# Designing a minibinder against the phage tail tube protein GTA-gp10

The site on GTA-gp10, a phage tail tube protein from Alphaproteobacteria, posed a problem of mixed chemistry. Methionine, leucine and phenylalanine side chains lay among charged residues and backbone polar groups, so a binder had to cover greasy surface without stranding polar atoms away from water. Nothing was tested in an assay: all structures and effects on binding were a model's predictions.

Target sequence: MSAQPTHPVAQAARGEAVLHIDGRPLILCLTMGALARLETAFGVDSLPALEARLRNLSSRDVLVVISALLHGTALSPADLASCRIHPDEAIAAITKAFDGAGV

Starting 92-residue minibinder: SVEREVRRLFRRLARALERRESPEVLRREKRKLKDYLRENGYPVDEDFLEDVDDPEEVKEEKESFDRMSKLQRRGKGSRLARIFAENAGRIA

Co-folded model of the target and the binder:
């Protein structure tokens, strides 16, 4: 029996990042599933191919990345398009989630 | 190594599915693998393994682990972060 649940906001050491979407603090994390979702969404099957794809980003691509990284909450890119998201916060949170996977 | 133990736990789950072990045994093997991954620096979704019902699906999850293990061993997460940050500024 687990003595305590994992606290999502406090799990920065596990590569989690906070992004506010419509004022709600949601969690981004590059989980095994998130990497698979990114590869599927961008039609790539290798890290070099994903890197190449990220060098040619559109506004819609950023929403796809957020959608793939969302942890514990499911929002499609279409759902995100109608949400209030601060661009600089989104970029920082995505960057942090990717960087945390290096551990 | 962590990777060797993870692969062993995947094989245990696949064998339990092949043998049609009870739902209780399957839940235990899934929890064991999920907990081990989390404890050893491999983040997984909350529903990880919940929809895994046959050995081929276990193979798919093991392949996903292999990709993530490669990413972590080579520091590629930091590289992805840098590439994203450099290119996202043109959009904002």
């Amino acid at each position: 029996m687990s003595a305590q649940p994992t606290h999502p906001v406090a799990q920065a050491a596990r590569g989690e990042a906070v992004l506010h979407i419509d004022g709600r603090p949601l969690i981004l994390c590059l989980t095994m599933g998130a990497l698979a979702r990114l590869e599927t969404a961008f039609g790539v099957d290798s890290l070099p191919a994903l890197e190449a794809r990220l060098r040619n980003l559109s506004s819609r691509d950023v929403l796809v990345v957020i959608s793939a990284l969302l942890h514990g909450t499911a929002l499609s890119p279409a759902d995100l398009a109608s949400c209030r998201i601060h661009p600089d916060e989104a970029i920082a949170a995505i960057t942090k989630a990717f960087d945390g996977a290096g551990v | 190594s962590v990777e060797r133990e993870v692969r062993r736990l995947f094989r245990r789950l696949a064998r339990a599915l092949e043998r049609r072990e009870s739902p209780e045994v399957l839940r235990r093997e899934k929890r064991k693998l999920k907990d081990y991954l989390r404890e050893n620096g491999y983040p997984v979704d909350e529903d990880f393994l919940e929809d895994v019902d046959d050995p081929e699906e276990v193979k798919e999850e093991k392949e996903s682990f292999d990709r993530m293990s490669k990413l972590q061993r080579r520091g590629k997460g930091s590289r992805l972060a840098r590439i994203f940050a450099e290119n996202a500024g043109r959009i904002a």

In each round, a script made one substitution in the parent sequence, meaning the best binder up to that point.

## Helices 3 and 4 and the central loop

Round 1 made Lys76Gln in binder helix 4, where the lysine had only grazed target Glu51. The variant was superior by the score and became the parent sequence. Gln76 rested against target Leu47, and binder Leu37 gained contact with target Met32. A neutral amide may have been easier than a charge to place beside a leucine.

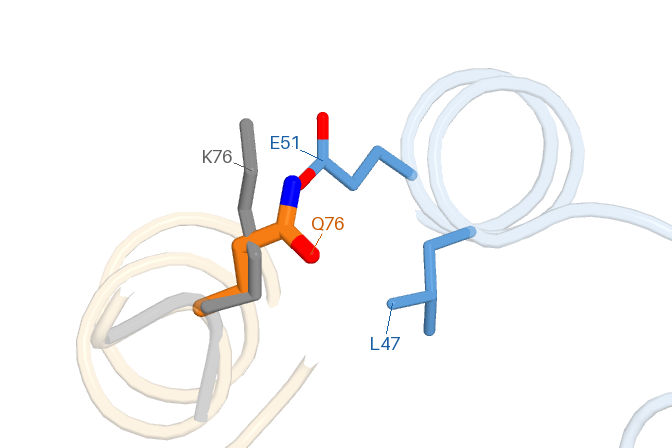
Lys76Gln near target Leu47 and Glu51, with the old side chain gray, the new one orange and target residues blue. Here and below, any dashes link polar atoms that lie close in one sampled model; the discussion ignores those that don't recur across predictions.

Round 2 tried Gly77Leu, replacing a glycine that lightly brushed target Phe98 and Asp99. By the score it was inferior, so glycine stayed. The leucine reached target Ala101 and Gly102, but binder Arg79 and Leu80 stopped packing against target Glu51, and Leu80 met target Leu54. The added bulk probably shifted helix 4.

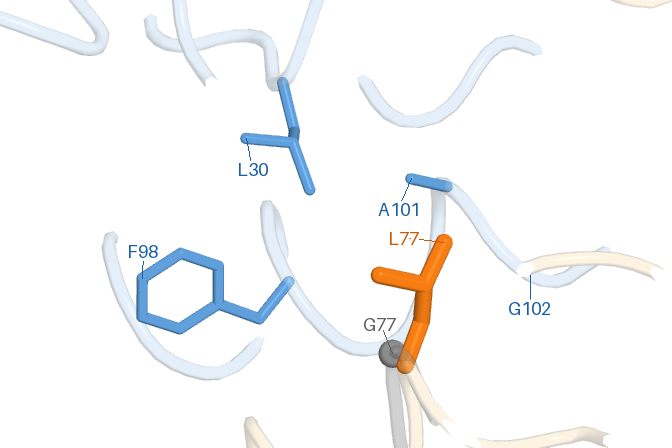
Gly77Leu with target Phe98, Ala101 and Gly102.

In the central loop, binder Asp45 packed against and hydrogen-bonded to target Thr31 and formed a salt bridge with target Arg37. Round 3, Asp45Glu, proved inferior and was dropped. Glutamate kept those interactions and added a hydrogen bond to the backbone of target Gly33, but the packing gained in round 1 disappeared. Its extra methylene may have nudged the binder out of position.

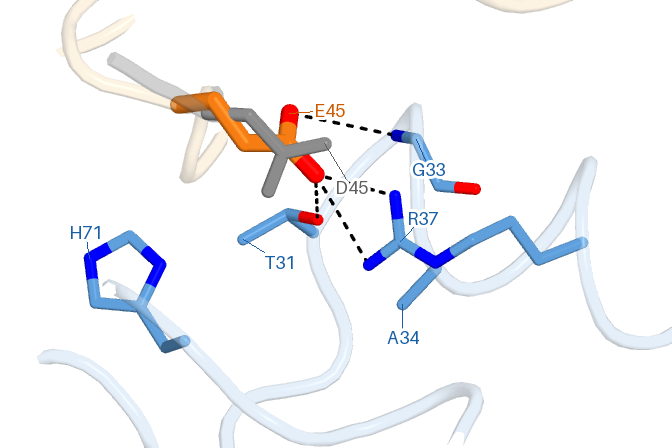
Asp45Glu with target Thr31, Gly33 and Arg37.

Round 4 made Arg90Tyr in helix 4, where the arginine hardly reached target Arg55. The score was essentially unchanged, and the parent sequence stood. Tyrosine found no lasting partner, suggesting a peripheral position.

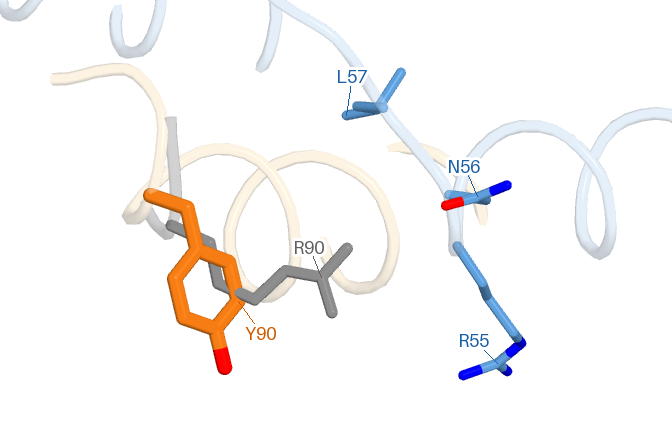
Arg90Tyr with target Arg55, Asn56 and Leu57.

Round 5, Gln72Tyr, changed a helix 3 residue that skimmed target Ala101, Gly102 and Val103. The result was inferior by the score and was discarded. The ring settled on target Ala101 and Gly102 while binder Leu37 lost target Met32. As in round 2, packing at this edge seemed to cost contact elsewhere.

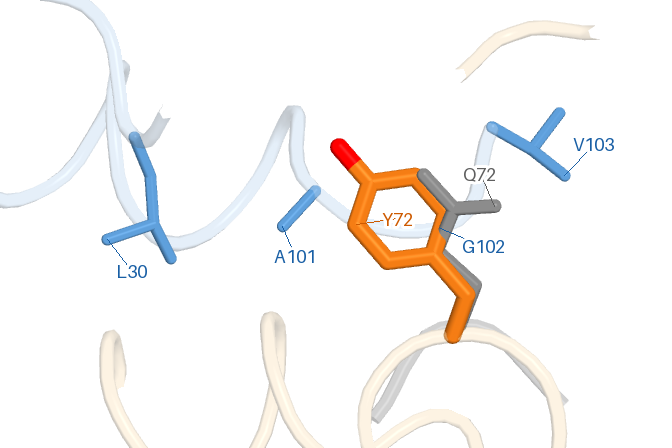
Gln72Tyr with target Ala101, Gly102 and Val103.

## The target segment from Leu30 to Leu35

Binder Met68, in helix 3, lay across target Leu30, Thr31, Met32 and Leu35. Round 6 introduced Met68Tyr, which was superior by the score and was carried forward. Tyrosine preserved that packing and added a hydrogen bond to the backbone of target Leu30. A ring tipped with a hydroxyl likely suited a greasy patch with an available backbone polar group.

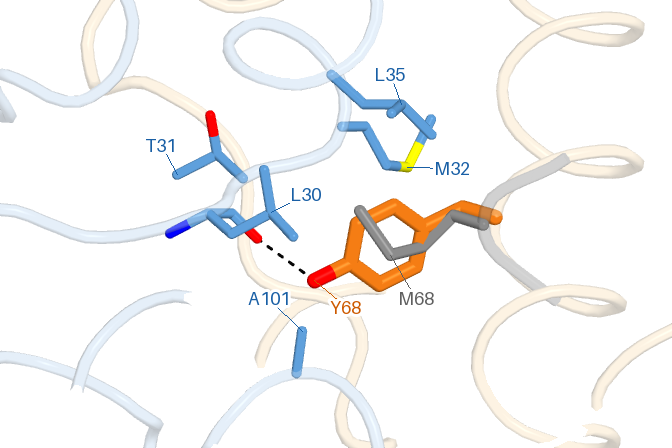
Met68Tyr with target Leu30, Thr31, Met32 and Leu35.

Round 7, Tyr68Gly, replaced the side chain making those contacts. The variant was far inferior, and tyrosine remained. The binder could no longer be placed reliably on the target. Glycine presumably left the patch uncovered and may also have loosened helix 3.

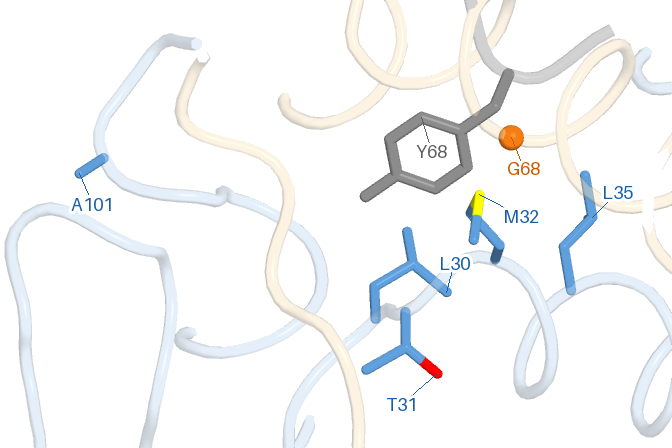
Tyr68Gly with target Leu30, Thr31, Met32 and Leu35.

Round 8 made Val44Leu at a loop residue resting on target Met32. It scored about level with the parent sequence and was not adopted. Leucine held the same contact, binder Tyr42 also reached Met32, and binder Asn87 met target Leu54, while binder Asp45 lost its packing on target Thr31. There was apparently room for a slightly larger hydrophobe.

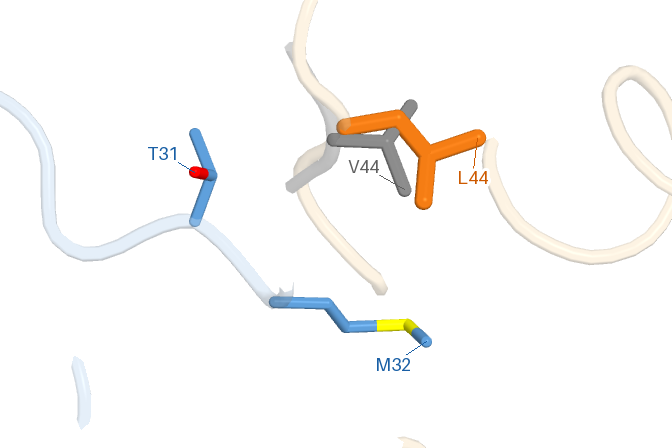
Val44Leu with target Thr31 and Met32.

## Helix 4 and the binder's tail

Round 9 tested Asn87Trp, where the asparagine leaned on target Arg55. The score hardly moved, so asparagine stayed. Tryptophan packed against target Leu57 and Val62 and hydrogen-bonded to the Leu57 backbone, and binder Leu80 gained target Leu54. However, binder Ile91 lost target Leu57, Ser58 and Ser59, so gains and losses may have cancelled.

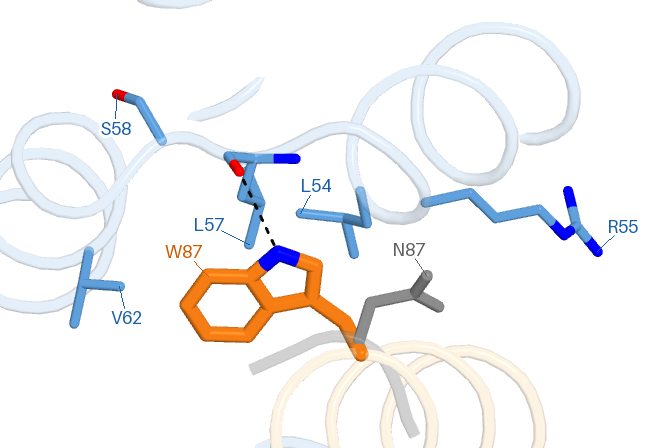
Asn87Trp with target Arg55, Leu57 and Val62.

Round 10, Ile91Asp, altered the tail residue covering target Leu57, Ser58 and Ser59. The variant was neither superior nor inferior and was set aside. Aspartate made no persistent contact, and binder Asp45 stopped packing on target Thr31. The tail's contacts appeared to contribute little.

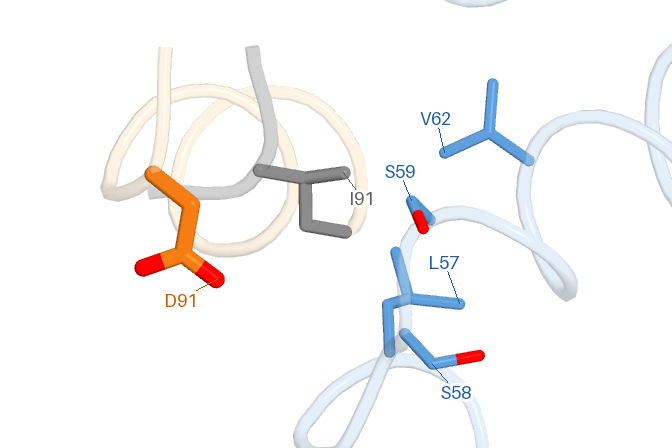
Ile91Asp with target Leu57, Ser58 and Ser59.

Binder Ser78 hydrogen-bonded to target Asp99. Ser78Arg, in round 11, was comparable by the score, leaving the parent sequence unchanged. Arginine only brushed target Phe98 and Asp99, forming no salt bridge despite the nearby acid. The serine's bond was probably dispensable.

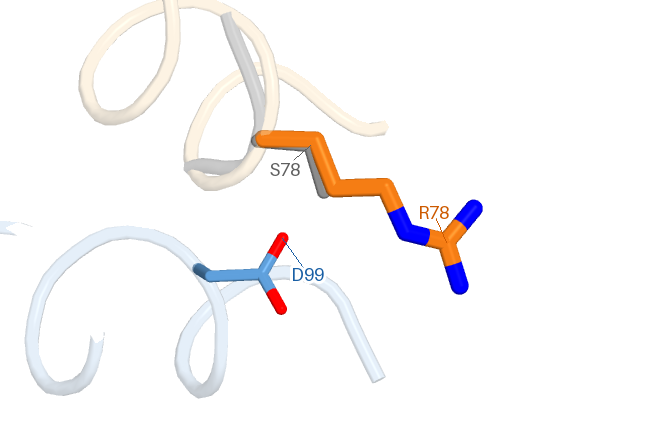
Ser78Arg with target Asp99.

## The Met32 patch and the target's helical face

Round 12 made Leu37Asn in binder helix 2, where the leucine touched target Met32. By the score this was far inferior, and it was rejected. No dependable binding arrangement emerged. A polar amide may have disrupted the hydrophobic cluster around the methionine, the binder's own core, or both.

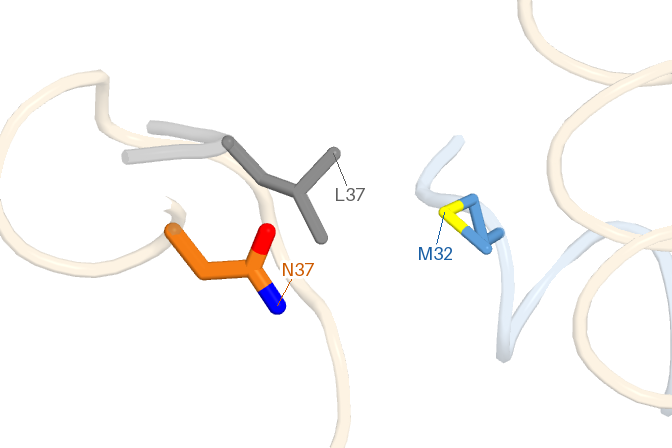
Leu37Asn with target Met32.

Round 13, Leu80Ile, reshaped a helix 4 side chain seated against target Leu50, Glu51 and Phe98. The two designs roughly tied, and leucine was retained. Isoleucine kept only the Phe98 contact, which hinted that covering this ring was the position's main job.

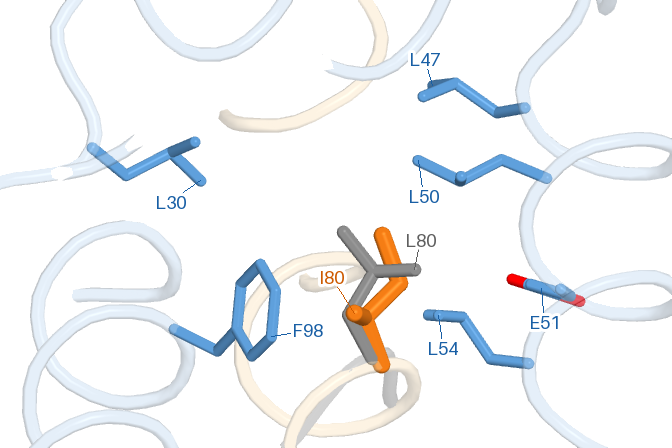
Leu80Ile with target Leu50, Glu51 and Phe98.

In round 14, Asn87Asp put a negative charge on the residue lying against target Arg55. It was inferior by the score and was not kept. Aspartate maintained the packing and added a hydrogen bond to the backbone of target Leu57, but formed no salt bridge. The contacts did not explain the decline, though partly removing a carboxylate from water may have been costly.

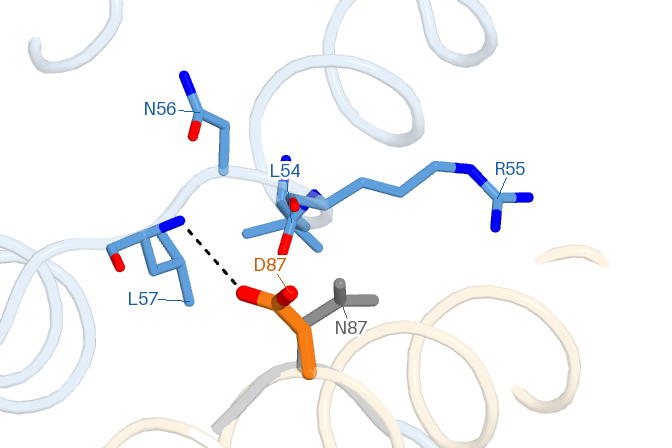
Asn87Asp with target Arg55 and Leu57.

Binder Arg79 packed against target Glu51 and formed a salt bridge with it. Round 15, Arg79Met, made no clear difference to the score and was not taken forward. Methionine scarcely reached the glutamate, so the ion pair seemed to add little, as is common where water competes for charges.

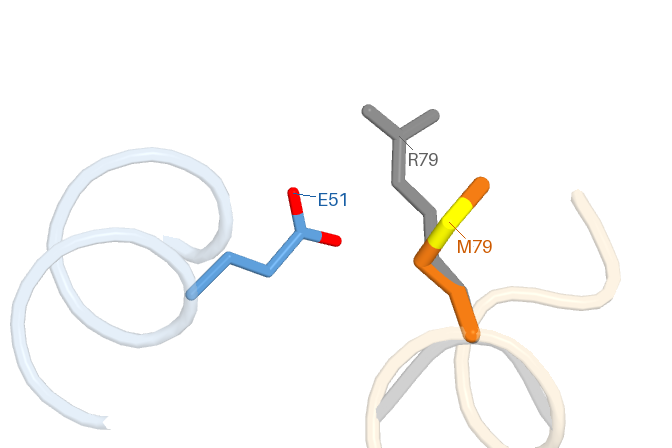
Arg79Met with target Glu51.

Round 16 tried Val44Arg at the loop valine on target Met32. The variant was far inferior, so valine stayed. Arginine made only glancing contact with target Thr31, Met32 and His71, and binder Asp45 lost its packing on Thr31, although binder Phe84 gained target Val62. Since leucine had been tolerated, the likely fault was a long, charged side chain in a nonpolar cluster.

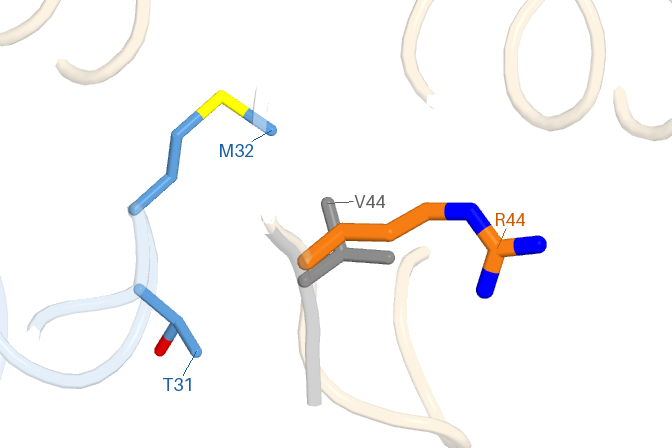
Val44Arg with target Thr31 and Met32.

## The contact faces of helices 3 and 4

Round 17 made Ser64Lys in helix 3, where the serine just reached target Met32. Superior by the score, this became the parent sequence. Lysine lay against target Ala36, while binder Asp45 lost its packing on target Thr31. No new salt bridge appeared, so the benefit may have come from the reach of lysine's hydrocarbon stem.

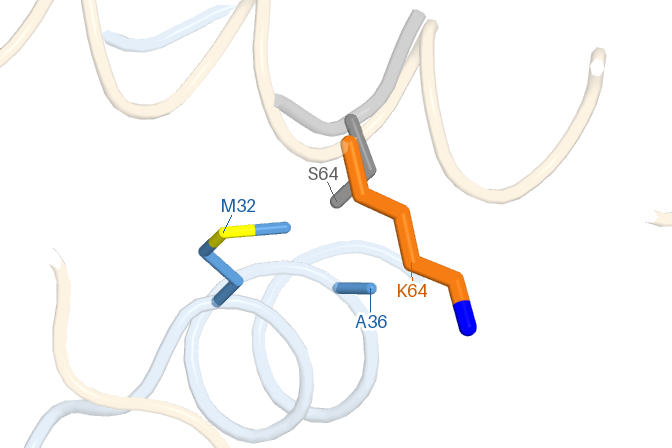
Ser64Lys with target Met32 and Ala36.

Round 18, Asn87Tyr, again replaced the asparagine beside target Arg55. It came out inferior and was dropped. Tyrosine packed on the same arginine and added nothing, so its contacts left the loss unexplained. Tryptophan had perhaps offset its own bulk by reaching target Leu57 and Val62.

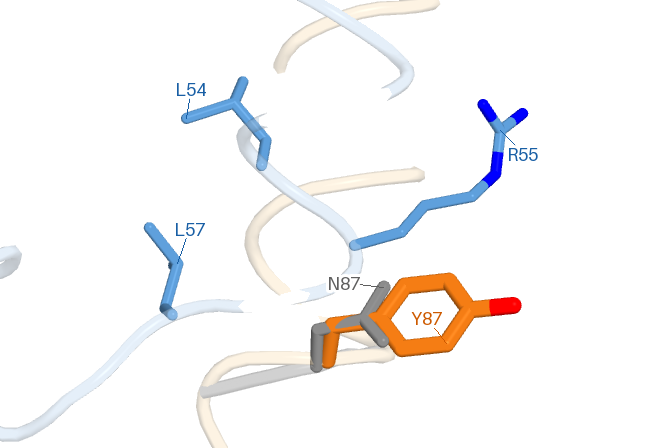
Asn87Tyr with target Leu54, Arg55 and Leu57.

Round 19 made Tyr68Gln, where the tyrosine covered target Leu30, Thr31, Met32 and Leu35 and bonded to the Leu30 backbone. The substitution was inferior by the score, and tyrosine was retained. Glutamine kept the hydrogen bond but packed only on Met32, which gained contact with binder Lys64 and lost binder Val44. Together with the methionine and glycine results, this suggested that broad packing and the hydrogen bond both mattered.

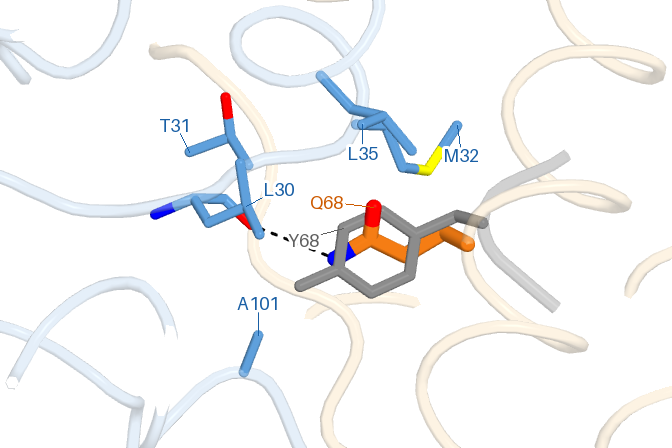
Tyr68Gln with target Leu30, Thr31, Met32 and Leu35.

## The interface as a whole

The best design carried Lys76Gln, Met68Tyr and Ser64Lys. It was far superior to the start by the score, and its interface was predicted with confidence.

Final sequence: SVEREVRRLFRRLARALERRESPEVLRREKRKLKDYLRENGYPVDEDFLEDVDDPEEVKEEKEKFDRYSKLQRRGQGSRLARIFAENAGRIA

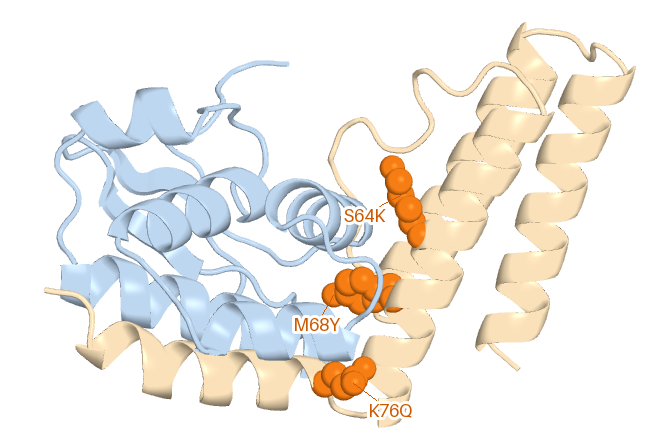
The final complex, with the target pale blue, the binder pale orange and side chains that differ from the start as orange spheres.

The predictions favored a nonpolar enclosure for target Met32, formed by binder Leu37, Val44, Phe48, Phe65 and Tyr68. Positions 37 and 44 did best with aliphatic side chains, and position 68 with a ring that could also hydrogen-bond to the target backbone. Alongside them, binder Pro43 made a backbone hydrogen bond with target Met32, and aspartate was preferred to glutamate at position 45, opposite target Thr31 and Arg37. Lysine at 64 and glutamine at 76 extended the packing to target Ala36 and Leu47.

Helix 4 supplied another hydrophobic face through Leu80, Ala81, Ile83, Phe84 and Ala88, although only Leu80 was varied. Binder positions 78, 79, 90 and 91 tolerated the substitutions tried. The predictions argued most strongly against asparagine at 37, arginine at 44 and glycine at 68, and also against added bulk at 72 or 77 and aspartate or tyrosine at 87.